Biochemist: Which surface of the target, a MIP18 family-like domain-containing protein, does this antibody Fv cover?

The target sequence is: MSVETPPMEGAPLIRPSSTDHPLHEQIVEACRSVFDPEIPVNIYDLGLIYTIEISDEAEVDIIMTLTAPGCPVAGEMPGWVAEAVEPLPGVKQVNVALTWEPPWGMEMMSDEARLELGFM

The starting Fv is: VH: QVQLVQSGAEVKKPGSSVKVSCKASGGTFDYLSFSWVRQAPGQGLEYLGYILVLFGYSRYNQKFKGRVTITADKSTSTAYMELSSLRSEDTAVYYCARGDEDGYYGSHLAYWGQGTMVTVSS VL: DVVMTQSPLSLPVTLGQPASISCRSSQSVLFNGSVNFLYWFQQRPGQSPRRLIYKASNRSSGVPDRFSGSGSGTDFTLKISRVEAEDVGVYYCMQSVEFPYTFGQGTKLEIK

Co-folded model of the target and the binder:
Amino acid sequence: MSVETPPMEGAPLIRPSSTDHPLHEQIVEACRSVFDPEIPVNIYDLGLIYTIEISDEAEVDIIMTLTAPGCPVAGEMPGWVAEAVEPLPGVKQVNVALTWEPPWGMEMMSDEARLELGFM
Amino acid sequence: QVQLVQSGAEVKKPGSSVKVSCKASGGTFDYLSFSWVRQAPGQGLEYLGYILVLFGYSRYNQKFKGRVTITADKSTSTAYMELSSLRSEDTAVYYCARGDEDGYYGSHLAYWGQGTMVTVSS
Amino acid sequence: DVVMTQSPLSLPVTLGQPASISCRSSQSVLFNGSVNFLYWFQQRPGQSPRRLIYKASNRSSGVPDRFSGSGSGTDFTLKISRVEAEDVGVYYCMQSVEFPYTFGQGTKLEIK
């Protein structure tokens, strides 16, 4: 009998999200294609995506944060997320909004991201 | 009032190590990132690496082949760079630098320390 | 490594006249199609470097508006509209799109 270490889960979505929608996993993977410019970890595993809402009309609303309010790419990163999600087949419209509540903390990172950065 | 104060000049023998400190004031230290850059006499600037203090994540220029180590001590608000197996070619002024916002983007290099001269001679 | 090439390497200029420094990268410094991770630094004689420009065209706080940066992708320019005596020093470009981050060779600006 072999015991395989399961893949680590992505970062938890800390707000209610459309996790049962058929597009959900594709949108998560699109978020995983968006990287921080200085940390080699995608923003989903960093825990920057708080919620993903998907309407029956396939309108996507994403609420995200940044690691600090003064982040130099704060003006750019929501656009990067929207550009990753918009071309997905079946997506009608994407809106990405920033929030500062709750403030981001290291506990929001996936276990894989924390291990890679040396927190575990 | 951002200020980066580095440790004083050092004279070292080949094969030894040096550890340069960079004491930071102003801003919230845990959100800062620090870069280390050196300048040999009469030469240009060479990037050594950085640390993201919040994450404890460091990255090093591979040209130094594992000789450089960059750390931070949150309790003293001090970043460190250690260079081992010193050679005469390592004679340079070593600078620390940080970004201009509370955050981890050290590649912005907005504020610089005064520099620390390290001389490697036999 | 990304190679950053500056020209000219020596720039004698008359007080009050404009100056222009070119920086070319061996590969694009444009990140995600939107941000040029390109910086300009000034090092006055005997001093530490000082950042002038970040993200190709944004002036750092306290930097006079006679300094401006422009360009995208691989070709960048630092301009000084009217050179003053305090502008003497060496100017470096730097990229932070690919690690290790790299500087140009420097351009020495002198008053003739």
């Amino acid at each position: 009998m072999s015991v395989e270490t399961p893949p680590m889960e992505g970062a938890p979505l800390i707000r209610p999200s459309s996790t049962d929608h058929p597009l959900h996993e594709q949108i998560v993977e699109a978020c995983r294609s968006v990287f921080d410019p200085e940390i080699p970890v995608n923003i989903y595993d960093l825990g920057l995506i708080y919620t993903i809402e998907i309407s029956d009309e396939a309108e996507v609303d994403i609420i995200m944060t940044l690691t600090a309010p003064g982040c130099p790419v704060a003006g750019e990163m929501p656009g990067w997320v929207a550009e990753a999600v918009e071309p997905l087949p079946g997506v009608k419209q994407v809106n990405v909004a920033l929030t500062w509540e709750p403030p981001w903390g290291m506990e929001m990172m996936s276990d894989e991201a924390r291990l890679e950065l040396g927190f575990m | 009032q951002v200020q980066l104060v580095q440790s004083g000049a050092e004279v070292k023998k080949p094969g030894s190590s040096v550890k340069v400190s960079c004491k930071a004031s102003g801003g919230t230290f845990d959100y800062l990132s620090f870069s280390w850059v050196r300048q040999a006499p009469g030469q240009g600037l060479e990037y050594l690496g950085y640390i993201l203090v919040l994450f404890g994540y460091s990255r090093y220029n591979q040209k130094f082949k594992g000789r450089v180590t960059i750390t931070a001590d949150k309790s003293t608000s001090t970043a460190y760079m250690e260079l081992s197996s010193l050679r005469s070619e390592d004679t340079a002024v070593y600078y620390c630098a940080r970004g201009d916002e509370d955050g981890y983007y050290g590649s912005h290099l907005a504020y610089w320390g005064q520099g620390t001269m390290v001389t490697v001679s036999s | 490594d990304v190679v950053m090439t500056q020209s000219p390497l020596s720039l004698p200029v008359t007080l009050g006249q404009p100056a222009s420094i070119s920086c070319r990268s061996s590969q694009s410094v444009l990140f995600n199609g939107s941000v040029n991770f390109l910086y300009w630094f000034q090092q006055r004689p005997g001093q530490s470097p000082r950042r002038l420009i970040y993200k190709a065209s944004n002036r750092s706080s306290g930097v006079p508006d006679r300094f401006s940066g422009s360009g995208s992708g691989t070709d960048f320019t630092l301009k000084i509209s009217r050179v003053e005596a305090e502008d003497v020093g060496v100017y470096y470009c730097m990229q932070s799109v690919e690690f290790p981050y790299t500087f140009g060779q420097g351009t020495k600006l002198e008053i003739k």

Structural biologist: Mostly loops, bordered by helices, with a mix of acidic and hydrophobic side chains. Every structure and outcome here is computed, and no binding has been measured. H: and L: mark the antibody's heavy and light chains, and unprefixed residues are the target's. Numbering runs sequentially along each chain. Each step is compared with the baseline, the best design so far.

Biochemist: What happens with L:Asn32 to Trp?

Structural biologist: It scores below the starting design, which remains the baseline. Neither version is placed reliably on the target, so contacts cannot explain the result at this CDR-L1 position.

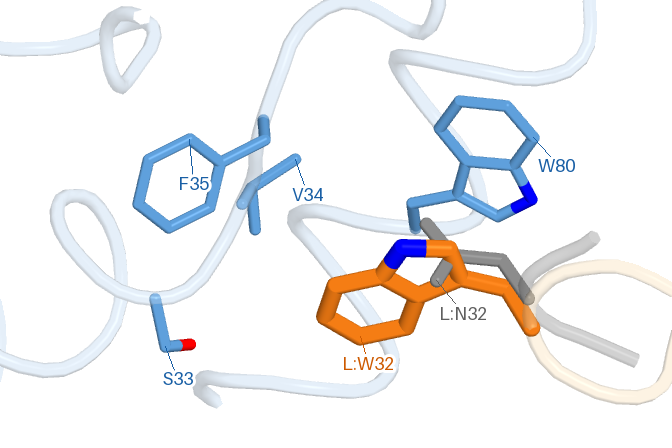
L:Asn32 to Trp, with the old side chain gray, the new one orange, and target residues Ser33, Val34, Phe35 and Trp80 blue. In every panel, a dashed line is a polar contact in that particular model; the text counts only contacts that most of the models share.

Biochemist: And H:Tyr105 to Phe, in CDR-H3?

Structural biologist: Predicted binding is much stronger, and this becomes the baseline. The complex now has a well-defined arrangement, with H:Phe105 against Asp36 and Met77. Removing the hydroxyl may help the ring settle there, though there are no trustworthy earlier contacts to compare.

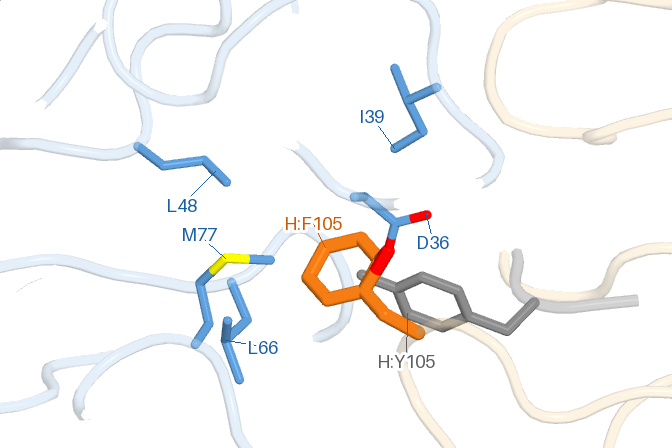
H:Tyr105 to Phe near Asp36, Leu66 and Met77, with the old binder overlaid on the new pose.

Biochemist: What about H:Phe55 to Gln, H:Phe105 back to Tyr, and H:His108 to Lys together?

Structural biologist: The modelled interaction gets stronger, and all three carry forward. In CDR-H2, H:Phe55 lies against Ile39, Leu46, Trp104, Leu117 and Phe119, whereas glutamine keeps Trp104 and hydrogen-bonds to Thr67. In CDR-H3, H:Lys108 replaces a hydrogen bond to Glu38 with a salt bridge, and H:Tyr105 meets Pro37, Leu66 and Met77, so its hydroxyl is evidently tolerated in this setting. The new polar pairings plausibly help, but no single mutation can take the credit.

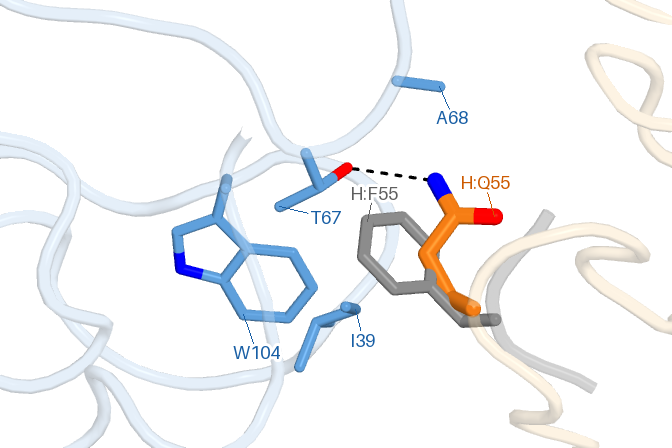
H:Phe55 to Gln near Ile39, Thr67 and Trp104, with the old binder overlaid on the new pose.

Biochemist: How does L:Asn32 to Ser fare?

Structural biologist: Predicted binding is about the same, so the baseline keeps asparagine. That residue touches Val34 and Trp80 and hydrogen-bonds to the Phe35 backbone, while serine retains only Trp80. Either the hydrogen bond contributes little, or new heavy-chain contacts with Ala68 and Glu38 compensate.

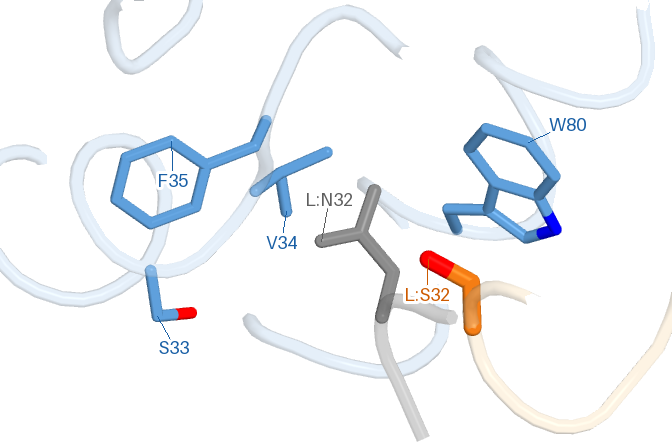
L:Asn32 to Ser beside Val34, Phe35 and Trp80.

Biochemist: Suppose a step combines H:Gln55 to Leu, H:Glu101 to Ile and H:Asp102 to Phe?

Structural biologist: That scores below the baseline and is dropped. H:Leu55 reaches Ile39, Trp104, Met106 and Phe119 but cannot hydrogen-bond to Thr67. In CDR-H3, H:101 has no lasting contact either way, while H:Phe102 finds Gly70 and Cys71 where aspartate has no regular partner. Extra hydrophobic contact apparently fails to repay what is lost, perhaps including the Thr67 bond.

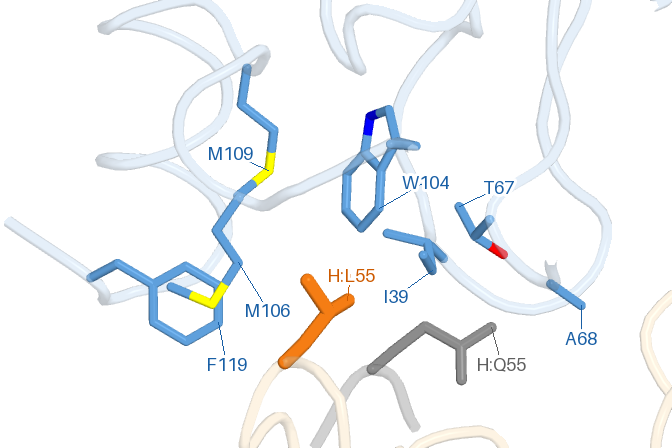
H:Gln55 to Leu among Ile39, Thr67, Trp104, Met106 and Phe119.

Biochemist: What comes of H:Tyr104 to Arg, L:Phe31 to Pro and L:Phe37 to Met?

Structural biologist: Predicted binding is weaker, and the baseline stands. H:Tyr104 rests on Glu76, but arginine finds no stable partner despite its complementary charge. In CDR-L1, L:Phe31 covers Phe35, Asp36, Pro37 and Trp80, whereas proline only grazes Trp80. L:Met37 touches Val73 instead of Pro37. Losing aromatic surface is a likely cause, though the three effects cannot be separated.

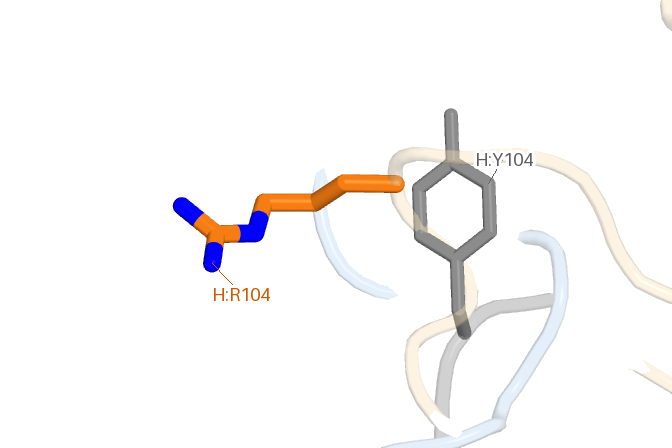
H:Tyr104 to Arg, with the old binder overlaid on the new pose and no target residue near enough to draw.

Biochemist: And H:Tyr50 to His, L:Ser34 to Val and L:Phe37 to Tyr?

Structural biologist: The modelled interaction gets much weaker, so none is kept. In the baseline, H:Tyr50 hydrogen-bonds to the Glu38 backbone, L:Ser34 hydrogen-bonds to Trp80, and L:Phe37 leans on Pro37. The variant has no dependable placement. Valine lacks serine's hydroxyl and histidine is shorter than tyrosine, so both bonds may be lost.

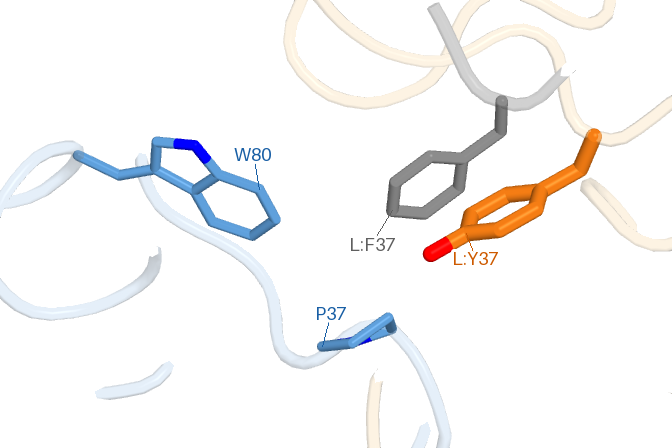
L:Phe37 to Tyr beside Pro37 and Trp80.

Biochemist: What does L:Phe31 to His do alone?

Structural biologist: It scores roughly level with the baseline, and phenylalanine stays. Histidine keeps Phe35, Pro37 and Trp80, gives up Asp36, and adds a hydrogen bond to the Phe35 backbone. This suggests that a flat ring suits the position, even a polar one.

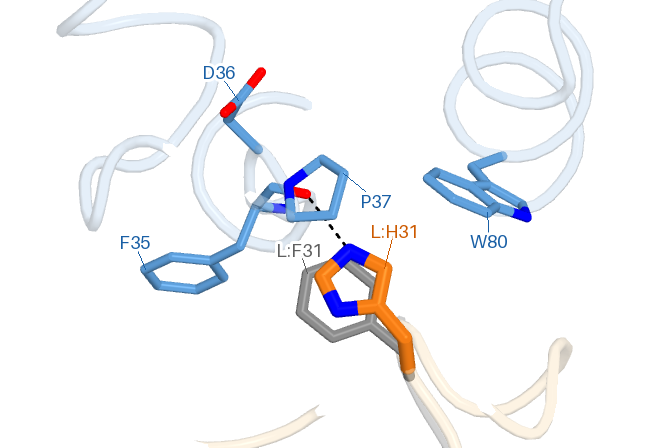
L:Phe31 to His with Phe35, Asp36, Pro37 and Trp80.

Biochemist: How about H:Tyr57 to Met, in CDR-H2?

Structural biologist: Predicted binding is far weaker, so tyrosine remains. Its ring lies against Ile39, Pro40, Leu117 and Phe119. Methionine keeps Ile39 and Phe119 and picks up Met106, but loses Pro40 and Leu117. A broad, rigid ring probably fills this hydrophobic patch better than a flexible chain.

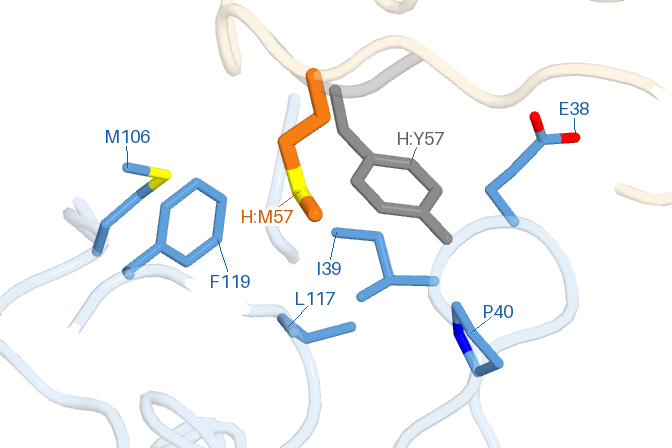
H:Tyr57 to Met among Ile39, Pro40, Met106, Leu117 and Phe119.

Biochemist: What follows from H:Tyr105 to Asp, L:Phe37 to Leu and L:Lys55 to Arg?

Structural biologist: The modelled interaction gets weaker, leaving the baseline unchanged. H:Asp105 loses the ring's contacts with Pro37, Leu66 and Met77, and L:Leu37 no longer holds Pro37. In CDR-L2, L:Arg55 preserves lysine's salt bridge to Glu76, so the lost rings seem the likelier cause.

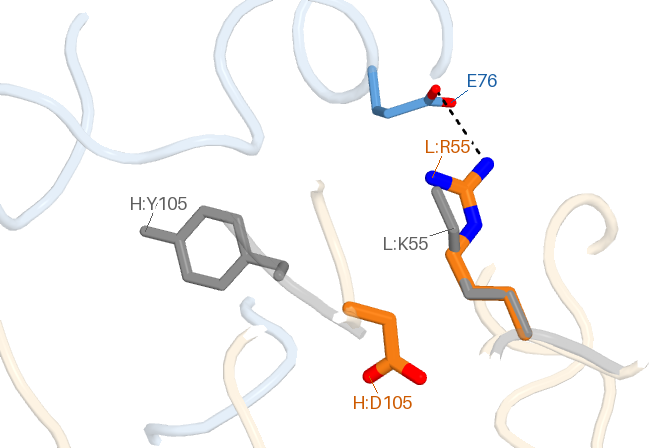
H:Tyr105 to Asp and L:Lys55 to Arg, shown with Glu76 and the old binder overlaid on the new pose.

Biochemist: And H:Leu54 to Tyr?

Structural biologist: It scores above the baseline and replaces it. Leucine at this CDR-H2 position touches only Ala68, while tyrosine spans Thr67, Ala68 and Pro69. Aromatic rings often stack well on proline, which may explain the gain. Elsewhere, H:Tyr105 gains Trp80 and H:Tyr57 loses Leu117.

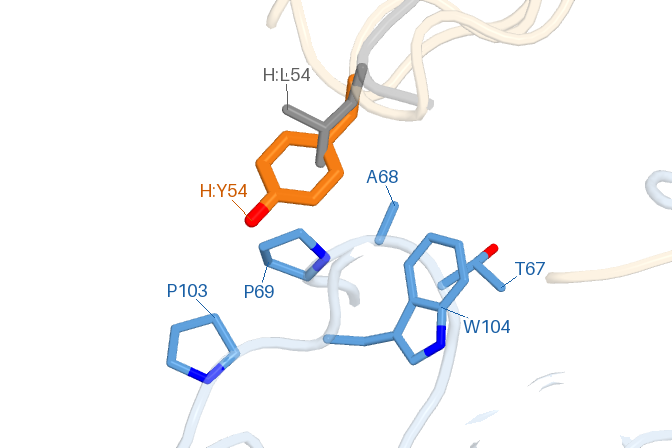
H:Leu54 to Tyr alongside Thr67, Ala68 and Pro69.

Biochemist: What is the effect of H:Leu52 to Phe, H:Tyr104 to Gly and L:Asn32 to Asp?

Structural biologist: Predicted binding is much weaker, and the set is discarded. Beforehand, H:Leu52 sits against Glu38 and Ile39, H:Tyr104 touches Leu66, and L:Asn32 contacts Trp80 and bonds to the Phe35 backbone. Afterwards, the antibody's position is uncertain. Phenylalanine adds bulk, glycine removes a ring, and aspartate swaps a hydrogen-bond donor for a negative charge. Any of these could contribute.

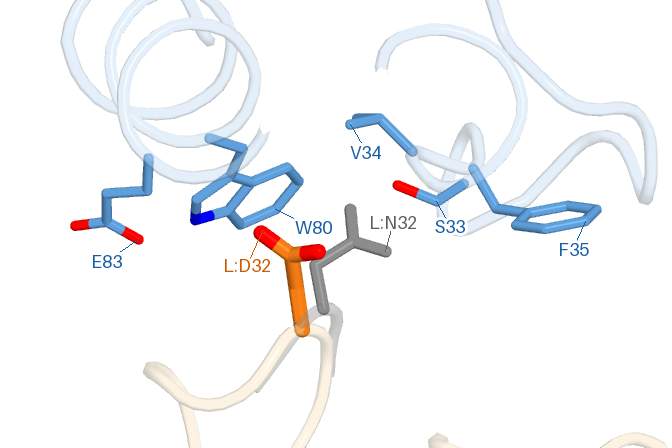
L:Asn32 to Asp near Ser33, Phe35, Trp80 and Glu83.

Biochemist: What about H:Leu52 to Trp by itself?

Structural biologist: It scores far below the baseline, so leucine stays. The fit against Glu38 and Ile39 gives way to a complex that cannot be modelled with confidence. Both variants with a ring at this CDR-H2 position fare badly, which suggests limited room.

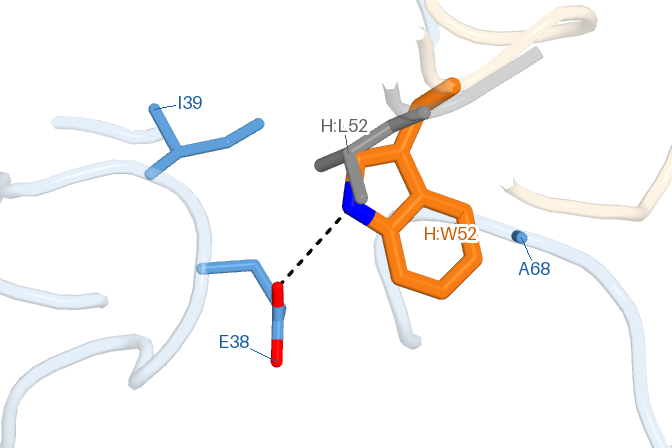
H:Leu52 to Trp near Glu38, Ile39 and Ala68.

Biochemist: And L:Asn32 to Gln?

Structural biologist: The modelled interaction gets stronger, and glutamine is kept. It retains the Trp80 contact and the Phe35 backbone bond, and adds a hydrogen bond to the Ser33 backbone. Its extra methylene probably gives the amide the necessary reach. Meanwhile, H:Lys108 settles against Glu38 and H:Tyr105 leaves Trp80.

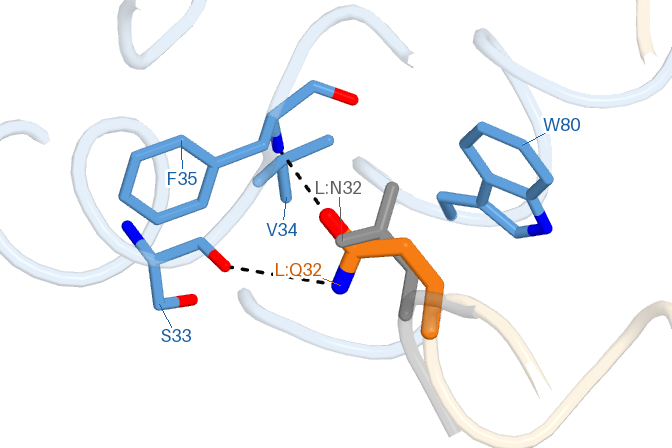
L:Asn32 to Gln beside Ser33, Val34, Phe35 and Trp80.

Biochemist: Which design ranks highest overall?

Structural biologist: The one carrying H:Leu54 to Tyr, H:Phe55 to Gln, H:His108 to Lys and L:Asn32 to Gln. Its predicted binding is far stronger than the starting design's, and its interface is confidently modelled.

Its sequence is: VH: QVQLVQSGAEVKKPGSSVKVSCKASGGTFDYLSFSWVRQAPGQGLEYLGYILVYQGYSRYNQKFKGRVTITADKSTSTAYMELSSLRSEDTAVYYCARGDEDGYYGSKLAYWGQGTMVTVSS VL: DVVMTQSPLSLPVTLGQPASISCRSSQSVLFQGSVNFLYWFQQRPGQSPRRLIYKASNRSSGVPDRFSGSGSGTDFTLKISRVEAEDVGVYYCMQSVEFPYTFGQGTKLEIK

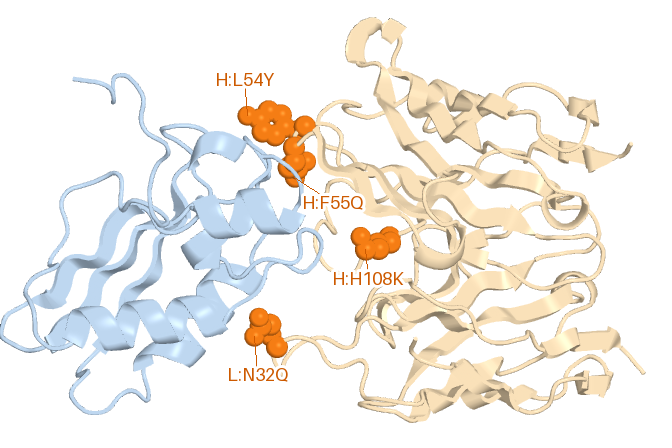
The whole final complex, with the target pale blue, the binder pale orange, and side chains that differ from the start as orange spheres.

Biochemist: So what does this target want from a binder?

Structural biologist: The predictions favor rings against its hydrophobic patches and prolines. Single mutations support H:Tyr57 over Ile39 and Pro40, and H:Tyr54 along Thr67 to Pro69. With less certainty, they favor a ring at H:105 against Met77, phenylalanine or histidine at L:31, and phenylalanine at L:37, all around Pro37.

They also favor well-placed polar partners, most clearly L:Gln32 reaching the Ser33 and Phe35 backbone. H:Gln55 at Thr67, H:Tyr50 at the Glu38 backbone, L:Ser34 at Trp80, and positive charges at H:108 and L:55 facing Glu38 and Glu76 fit that pattern, though none is varied alone.

Avoid bulky rings at H:52 and methionine at H:57, and be wary of tryptophan or aspartate at L:32, of stripping rings from around Pro37, and of trading hydrogen bonds for hydrophobic bulk.